Mutations in a nanobody designed against a nucleotidyltransferase domain-containing protein

Target, a nucleotidyltransferase domain-containing protein from the TACK group: MSIEYFEIDLDRVVEVARRVLEKLDFVEVAVLFGSTLRRKTVRDIDIGVVLSTEPSLSLINEIASALESELGIPVDIVILNEAPPLLRFKALVEGLKITIKDATKYHYMITETFMELEDIREKLNTLSHNKDQYKSEY

Starting nanobody, numbered sequentially along the chain: QVKLEESGGGLVQAGGSLRLSCAASGSTFSIASMGWFRQAPGKEREFVADIFFADGSIYYADSVKGRFTIYRDNYKNTVYLQMNSLKPEDTAVYYCNAIDPADVDFYWGQGTQVTVSS

Folding the sequences together gives this model.
Amino acid sequence: MSIEYFEIDLDRVVEVARRVLEKLDFVEVAVLFGSTLRRKTVRDIDIGVVLSTEPSLSLINEIASALESELGIPVDIVILNEAPPLLRFKALVEGLKITIKDATKYHYMITETFMELEDIREKLNTLSHNKDQYKSEY
Amino acid sequence: QVKLEESGGGLVQAGGSLRLSCAASGSTFSIASMGWFRQAPGKEREFVADIFFADGSIYYADSVKGRFTIYRDNYKNTVYLQMNSLKPEDTAVYYCNAIDPADVDFYWGQGTQVTVSS
């Protein structure tokens, strides 16, 4: 098995992806992220999506197939609804925006994701502080 | 650490205009976007407008499209919200926000009161 690399044109990728994804009613947000943003050749294109419906393998395959048919390049779909919060936060904020159908819902997702990350950070700080207190008491 | 200072709020008659500003200071080099949320008495804080610095993309809540304009002064790390055709339902405390994805931080200003009288 050989590893195949594809030369990409970012403007064309965004134009095609926008055209395809804006017609899919269940795709609320789509962003281009990962190495695709920084490289002229890639193995695949990473696209993060926020779906308005329950994610499923069949929906993922539908999105990927529609994009691959038009682009001629393998597409990896990441469902941001279920992604780890750090990945979701960075993809939504740093990603190149393909489509955002509801800007209010998009921004609420960012703030909710941040609050999730802050809760994790606070719990880690509490565990570190309690560990230090325990050691001191001995 | 980033500090946000809002200004420009006040009392205005319906149909009038106000310009809000928000200046960011501190460790601002990795801020990816700045924008505005608002909170009316008894309501949840809601999105108003945002501008992303890398690609210049701008987003508005449906309730303010065509009336409000967000724009940026690149040299001052300052964003502005021009609010035209103000309505009593625009009465709220307006909060500036900034997002720093590198440090995984989301900053809020202290807020500025906007009151639109009938």

All structures and binding effects described here are computed, and none has been measured.

In step 1, the binder mutations D55K, Y59F and F106Q give a large predicted loss in affinity. Originally, Asp55 and Tyr59 in CDR2 rest against target Leu96 and against Lys97, Ile100 and Ala103, respectively, while Phe106 in CDR3 covers target Ile110, Thr111 and Phe114. The variant cannot be placed reliably, so the cause is unresolved. The starting sequence remains the working design.

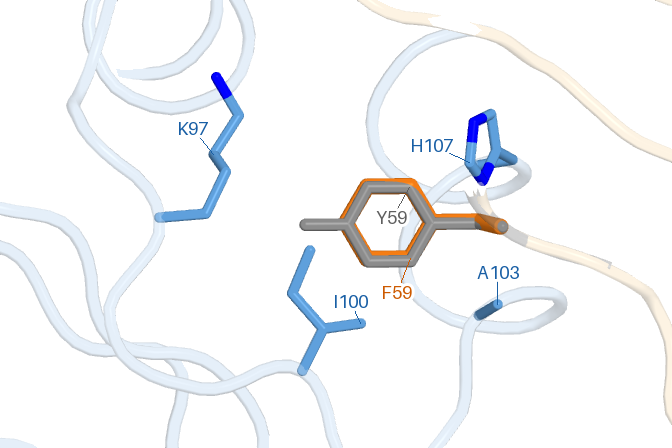
Y59F laid onto the starting pose near target Lys97, Ile100, Ala103 and His107, with the old side chain gray, the new one orange and target residues blue. These views use one predicted model apiece and draw its polar contacts as dashes; a bond that most other predictions lack is treated as absent in the text.

Step 2, with F52Y, D55I and Y59F, is predicted to leave the binder much less able to bind. Phe52 in CDR2 originally lies against target Val93, Lys97 and Tyr106. Again no dependable structure emerges, and the mutations are dropped. Both variants so far remove the Tyr59 hydroxyl and the Asp55 carboxylate, so either could matter.

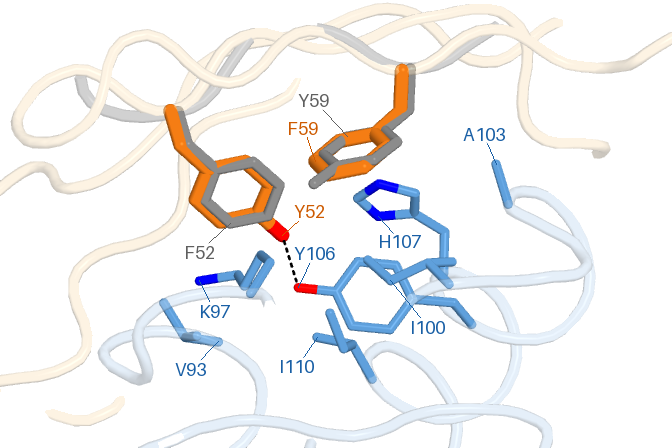
F52Y and Y59F near target Val93, Lys97, Ile100, Tyr106 and His107.

In step 3, F52I, Y59W and P101I greatly destabilize the modelled complex. They replace two CDR2 aromatics and a CDR3 proline that touches target Val93 and Glu94 and makes a backbone hydrogen bond to Lys90. The binding mode becomes uncertain even with Asp55 intact, and none is kept.

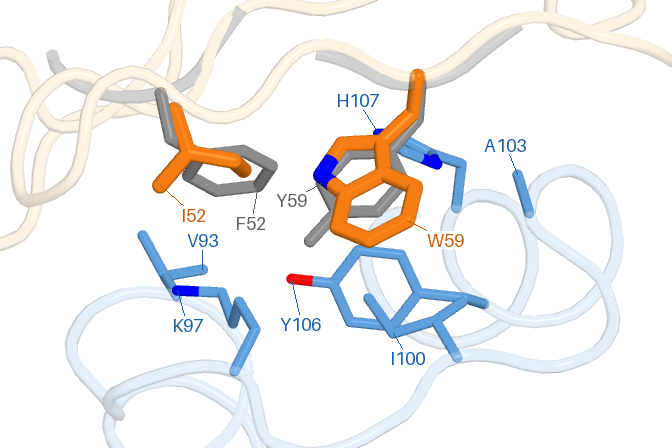
Y59W and F52I laid onto the starting pose near target Val93, Lys97, Ile100 and Tyr106.

With F106L in step 4, the binder is expected to hold the target more firmly. Leucine keeps target Thr111 and Phe114 but gives up Ile110, and binder Val104 loses target Leu117. These losses do not explain the gain, although a smaller hydrophobic side chain may sit more comfortably against this helix. F106L enters the working design.

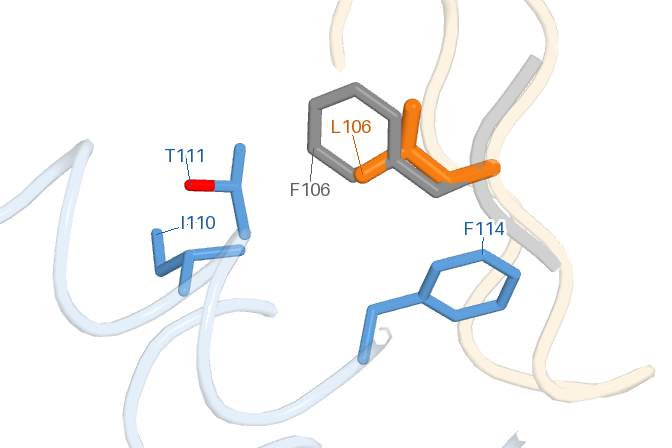
F106L beside target Ile110, Thr111 and Phe114.

In step 5, the D105Y variant's predicted affinity is about the same. Asp105 in CDR3 forms a salt bridge with target Arg121 but also lies near the negative Glu118. Tyrosine only grazes these residues and Phe114, and CDR2 loses contact with target Val93 and Leu96. Losing an attraction and a repulsion together may roughly cancel. Asp105 stays.

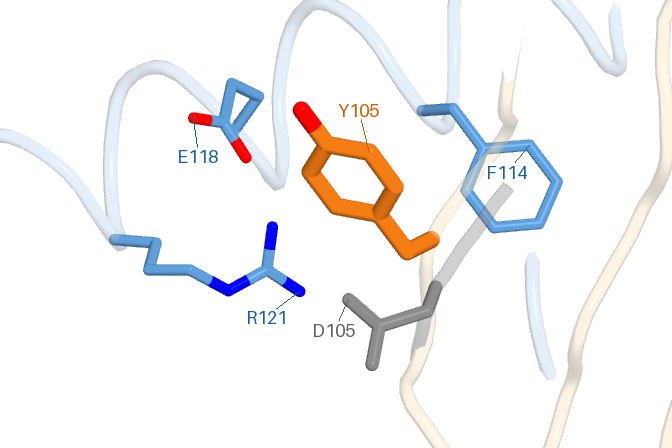
D105Y beside target Phe114, Glu118 and Arg121.

Step 6 combines D50A, P101R and L106I, for a computed loss in affinity. Ala50 in CDR2 still touches target His107 but cannot make the aspartate's hydrogen bond. Arg101 keeps Glu94 while losing Val93 and the backbone bond to Lys90, and Ile106 has the same partners as leucine. Binder Asp105 also trades its salt bridge for contact with target Phe114. The lost polar bonds may contribute, but no single mutation can be blamed, and all are discarded.

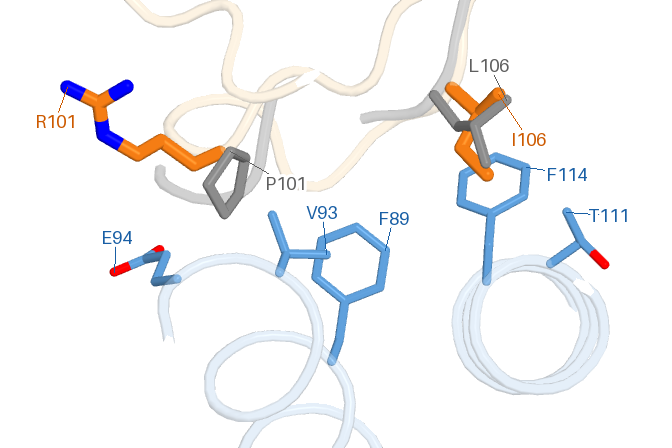
L106I and P101R near target Val93, Glu94, Thr111 and Phe114.

I99P, in step 7, is predicted to make the binder better able to bind. Ile99 in CDR3 touches target Phe89 and Val93, whereas proline reaches only Val93. Elsewhere, binder Asp55 gains a hydrogen bond to the backbone of target Lys97. Proline restricts the backbone and may favor a suitable loop shape in this setting. I99P is carried forward.

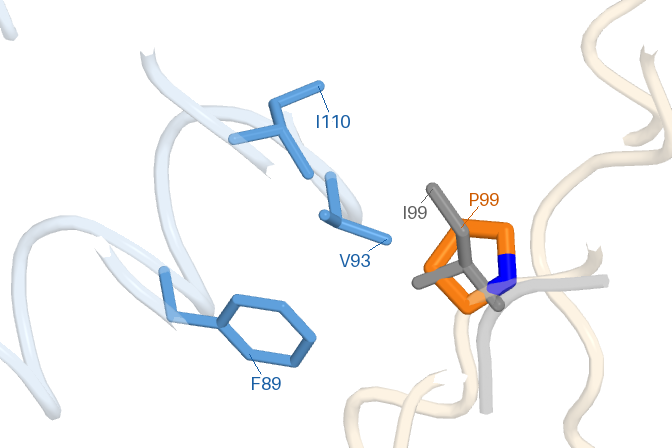
I99P near target Phe89, Val93 and Ile110.

In step 8, Y59R alone strongly destabilizes the predicted complex, leaving no trustworthy arrangement of the two chains. Tyr59 in the working design spans target Lys97, Ile100, Ala103 and His107. Arginine exchanges its flat ring for a flexible, positive chain near a lysine, which plausibly suits this patch poorly. Tyr59 is retained.

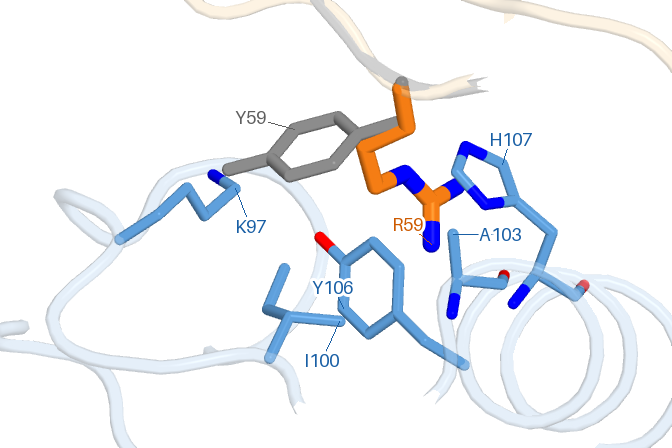
Y59R laid onto the working design's pose near target Lys97, Ile100, Ala103 and His107.

With Y59I, P101A and L106V in step 9, the binder is expected to hold the target far less firmly. All three side chains shrink, at positions facing target Ile100, Val93 and Phe114, respectively, and the model finds no convincing placement. The set is rejected. Every variant lacking Tyr59 has fared this way, suggesting a need for tyrosine itself, although only Y59R isolates the position.

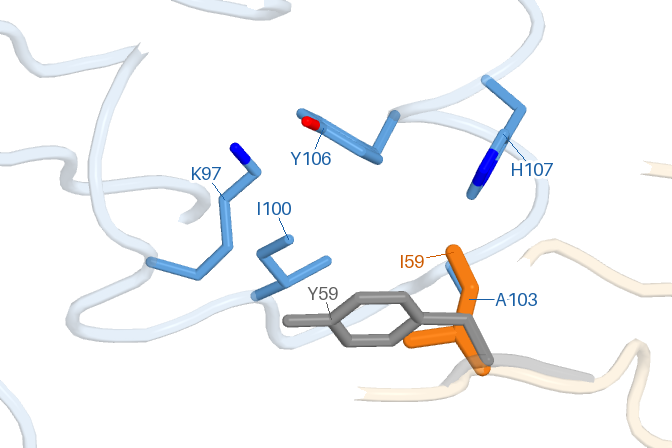
Y59I laid onto the working design's pose near target Lys97, Ile100, Ala103 and His107.

In step 10, P99I, P101H and V104Q sharply lower the predicted affinity. Ile99 regains target Phe89, but His101 loses Val93 and the backbone bond to Lys90. Gln104 keeps valine's contacts with target Leu86 and Phe89 and its backbone bond to Arg121, while bringing a polar amide to a hydrophobic patch. The bond from binder Asp55 to target Lys97 also disappears. These possible costs cannot be separated, and the working design stands.

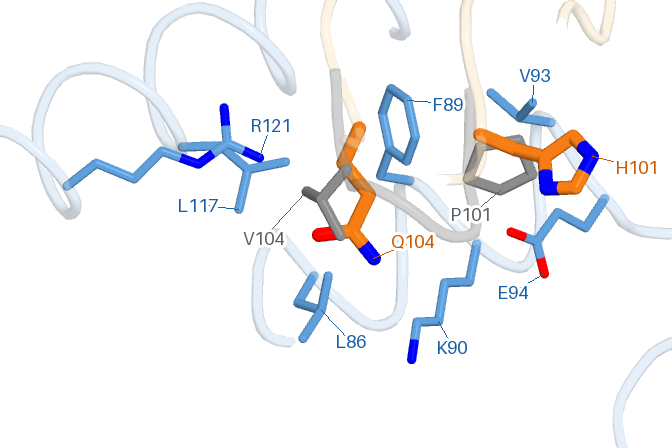
V104Q and P101H near target Leu86, Phe89, Lys90, Val93 and Glu94.

Step 11, F52Y alone, gives essentially no change in computed affinity. The tyrosine hydrogen-bonds to target His107 in place of phenylalanine's contacts with Val93, Lys97 and Tyr106. Binder Asp55 switches to a salt bridge with target Lys97, Pro99 moves from target Val93 to Phe114, and binder Asp103 gains a backbone bond to target Arg121. Gains and losses appear to balance, and the mutation is not adopted.

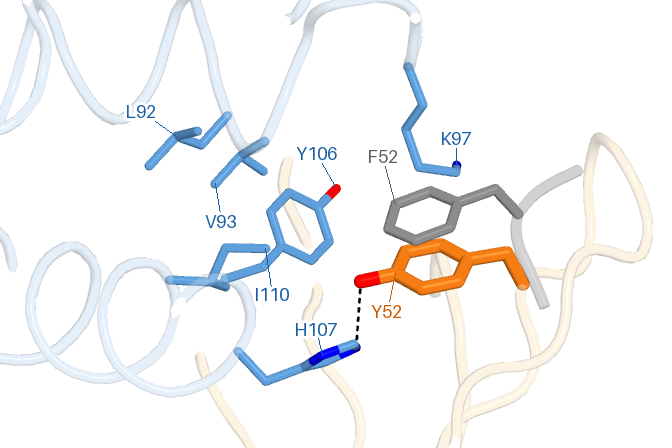
F52Y near target Val93, Lys97, Tyr106 and His107.

In step 12, D50T, F52Y and D105R are predicted to leave the binder better able to bind. Thr50 touches target His107 without the aspartate's hydrogen bond, while Tyr52 both bonds to and rests against that histidine. The surrounding shifts of step 11 recur. Arg105 ends the repulsion with target Glu118 but replaces the Arg121 salt bridge with a like-charge approach. Since F52Y alone was neutral, the gain presumably needs at least one of the other mutations. Perhaps uncharged Thr50 is easier to bury once tyrosine supplies the bond. All three join the working design.

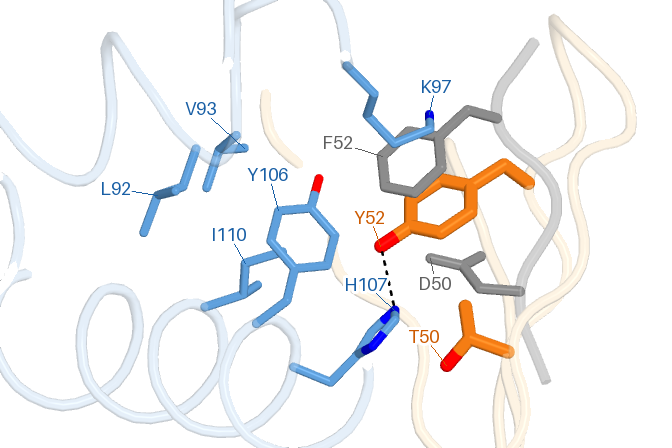
F52Y and D50T near target Lys97, Tyr106, His107 and Ile110.

In step 13, T50A, Y52W and L106M leave the modelled complex about as stable. Ala50 still touches target His107, and Trp52 keeps a hydrogen bond to it while reaching Lys97, Tyr106 and Ile110. Met106 covers target Thr111 and Phe114 but lacks the backbone bond to Glu118 that Leu106 now makes. The set is tolerated but not kept.

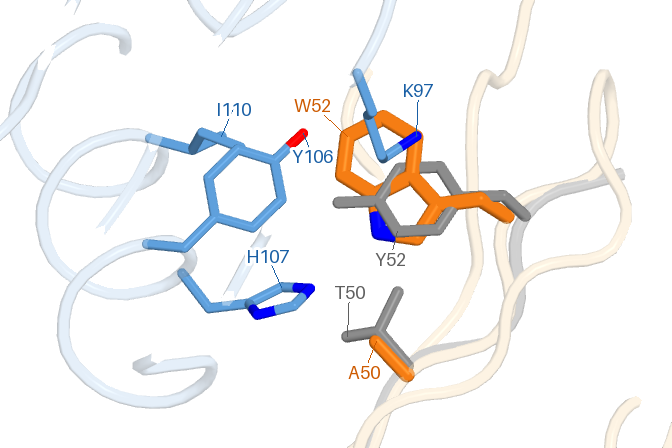
Y52W and T50A near target Lys97, Tyr106, His107 and Ile110.

With R105S in step 14, the binder is expected to hold the target about as firmly. Serine turns the like-charge approach to target Arg121 into a hydrogen bond. This looks favorable yet brings no clear gain, suggesting that the position contributes little and does not require arginine. Arg105 remains.

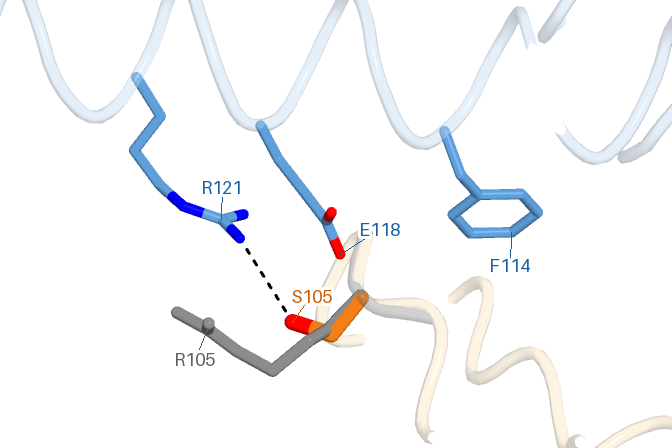
R105S beside target Phe114, Glu118 and Arg121.

In step 15, predicted affinity is roughly maintained with Y52W, N97T and P101R. Trp52 again bonds to target His107 and spreads over Val93, Lys97, Tyr106 and Ile110. In CDR3, Thr97 loses asparagine's glancing contact with target Thr111, and Arg101 exchanges Val93 for Phe89 and Glu94. Binder Arg105 gains a salt bridge with target Glu118, but CDR3 loses two backbone bonds and its Leu117 contact. These trades may offset one another, and none is carried forward.

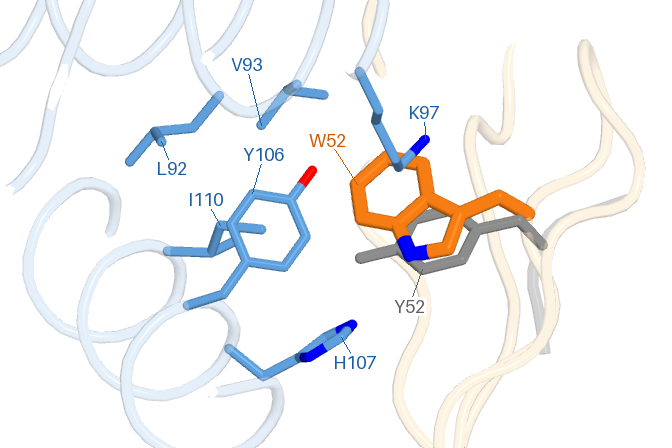
Y52W near target Val93, Lys97, Tyr106, His107 and Ile110.

Step 16, P99I, gives little change in computed affinity. Isoleucine touches target Phe114 as proline now does, and CDR3 again gains the Glu118 salt bridge while losing two backbone bonds and the Leu117 contact. The advantage of proline in step 7 therefore seems to depend on its surroundings. Pro99 stays.

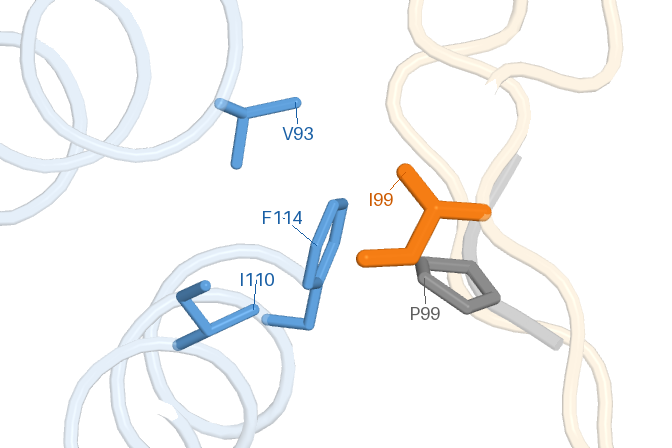
P99I near target Val93, Ile110 and Phe114.

The best design is that of step 12, carrying D50T, F52Y, I99P, D105R and F106L. It has a confidently modelled interface and is predicted to bind far better than the starting nanobody.

Final sequence: QVKLEESGGGLVQAGGSLRLSCAASGSTFSIASMGWFRQAPGKEREFVATIYFADGSIYYADSVKGRFTIYRDNYKNTVYLQMNSLKPEDTAVYYCNAPDPADVRLYWGQGTQVTVSS

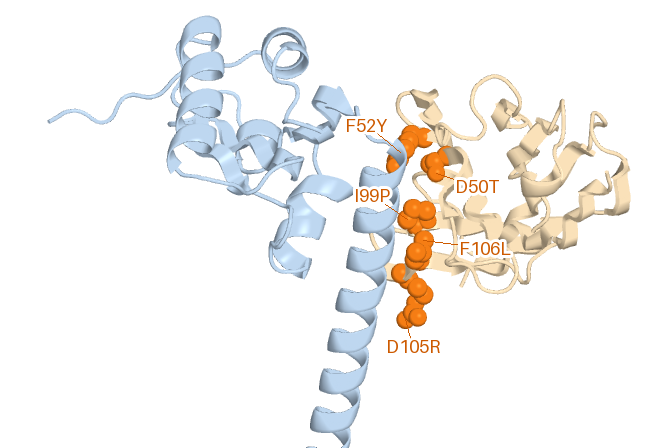
The final complex, with the target pale blue, the binder pale orange and the side chains that differ from the start as orange spheres.

The predictions favor a binder that surrounds target His107 with framework Phe37 and Phe47, a small neutral residue at 50, and a hydrogen-bonding aromatic, tyrosine or tryptophan, at 52. Tyr59, over target Lys97, Ile100 and Ala103, appears least replaceable, and Asp55 complements the charge of that lysine. In CDR3, they favor compact nonpolar side chains: leucine rather than phenylalanine at 106 against target Thr111 and Phe114, proline or, in the final setting, isoleucine at 99, and Val104 against target Phe89 and Leu117. Position 105, between opposite target charges, is permissive. The changes to avoid are replacing Tyr59 and, less certainly because they were never isolated, replacing Asp55 or Pro101 or making position 104 or 106 polar.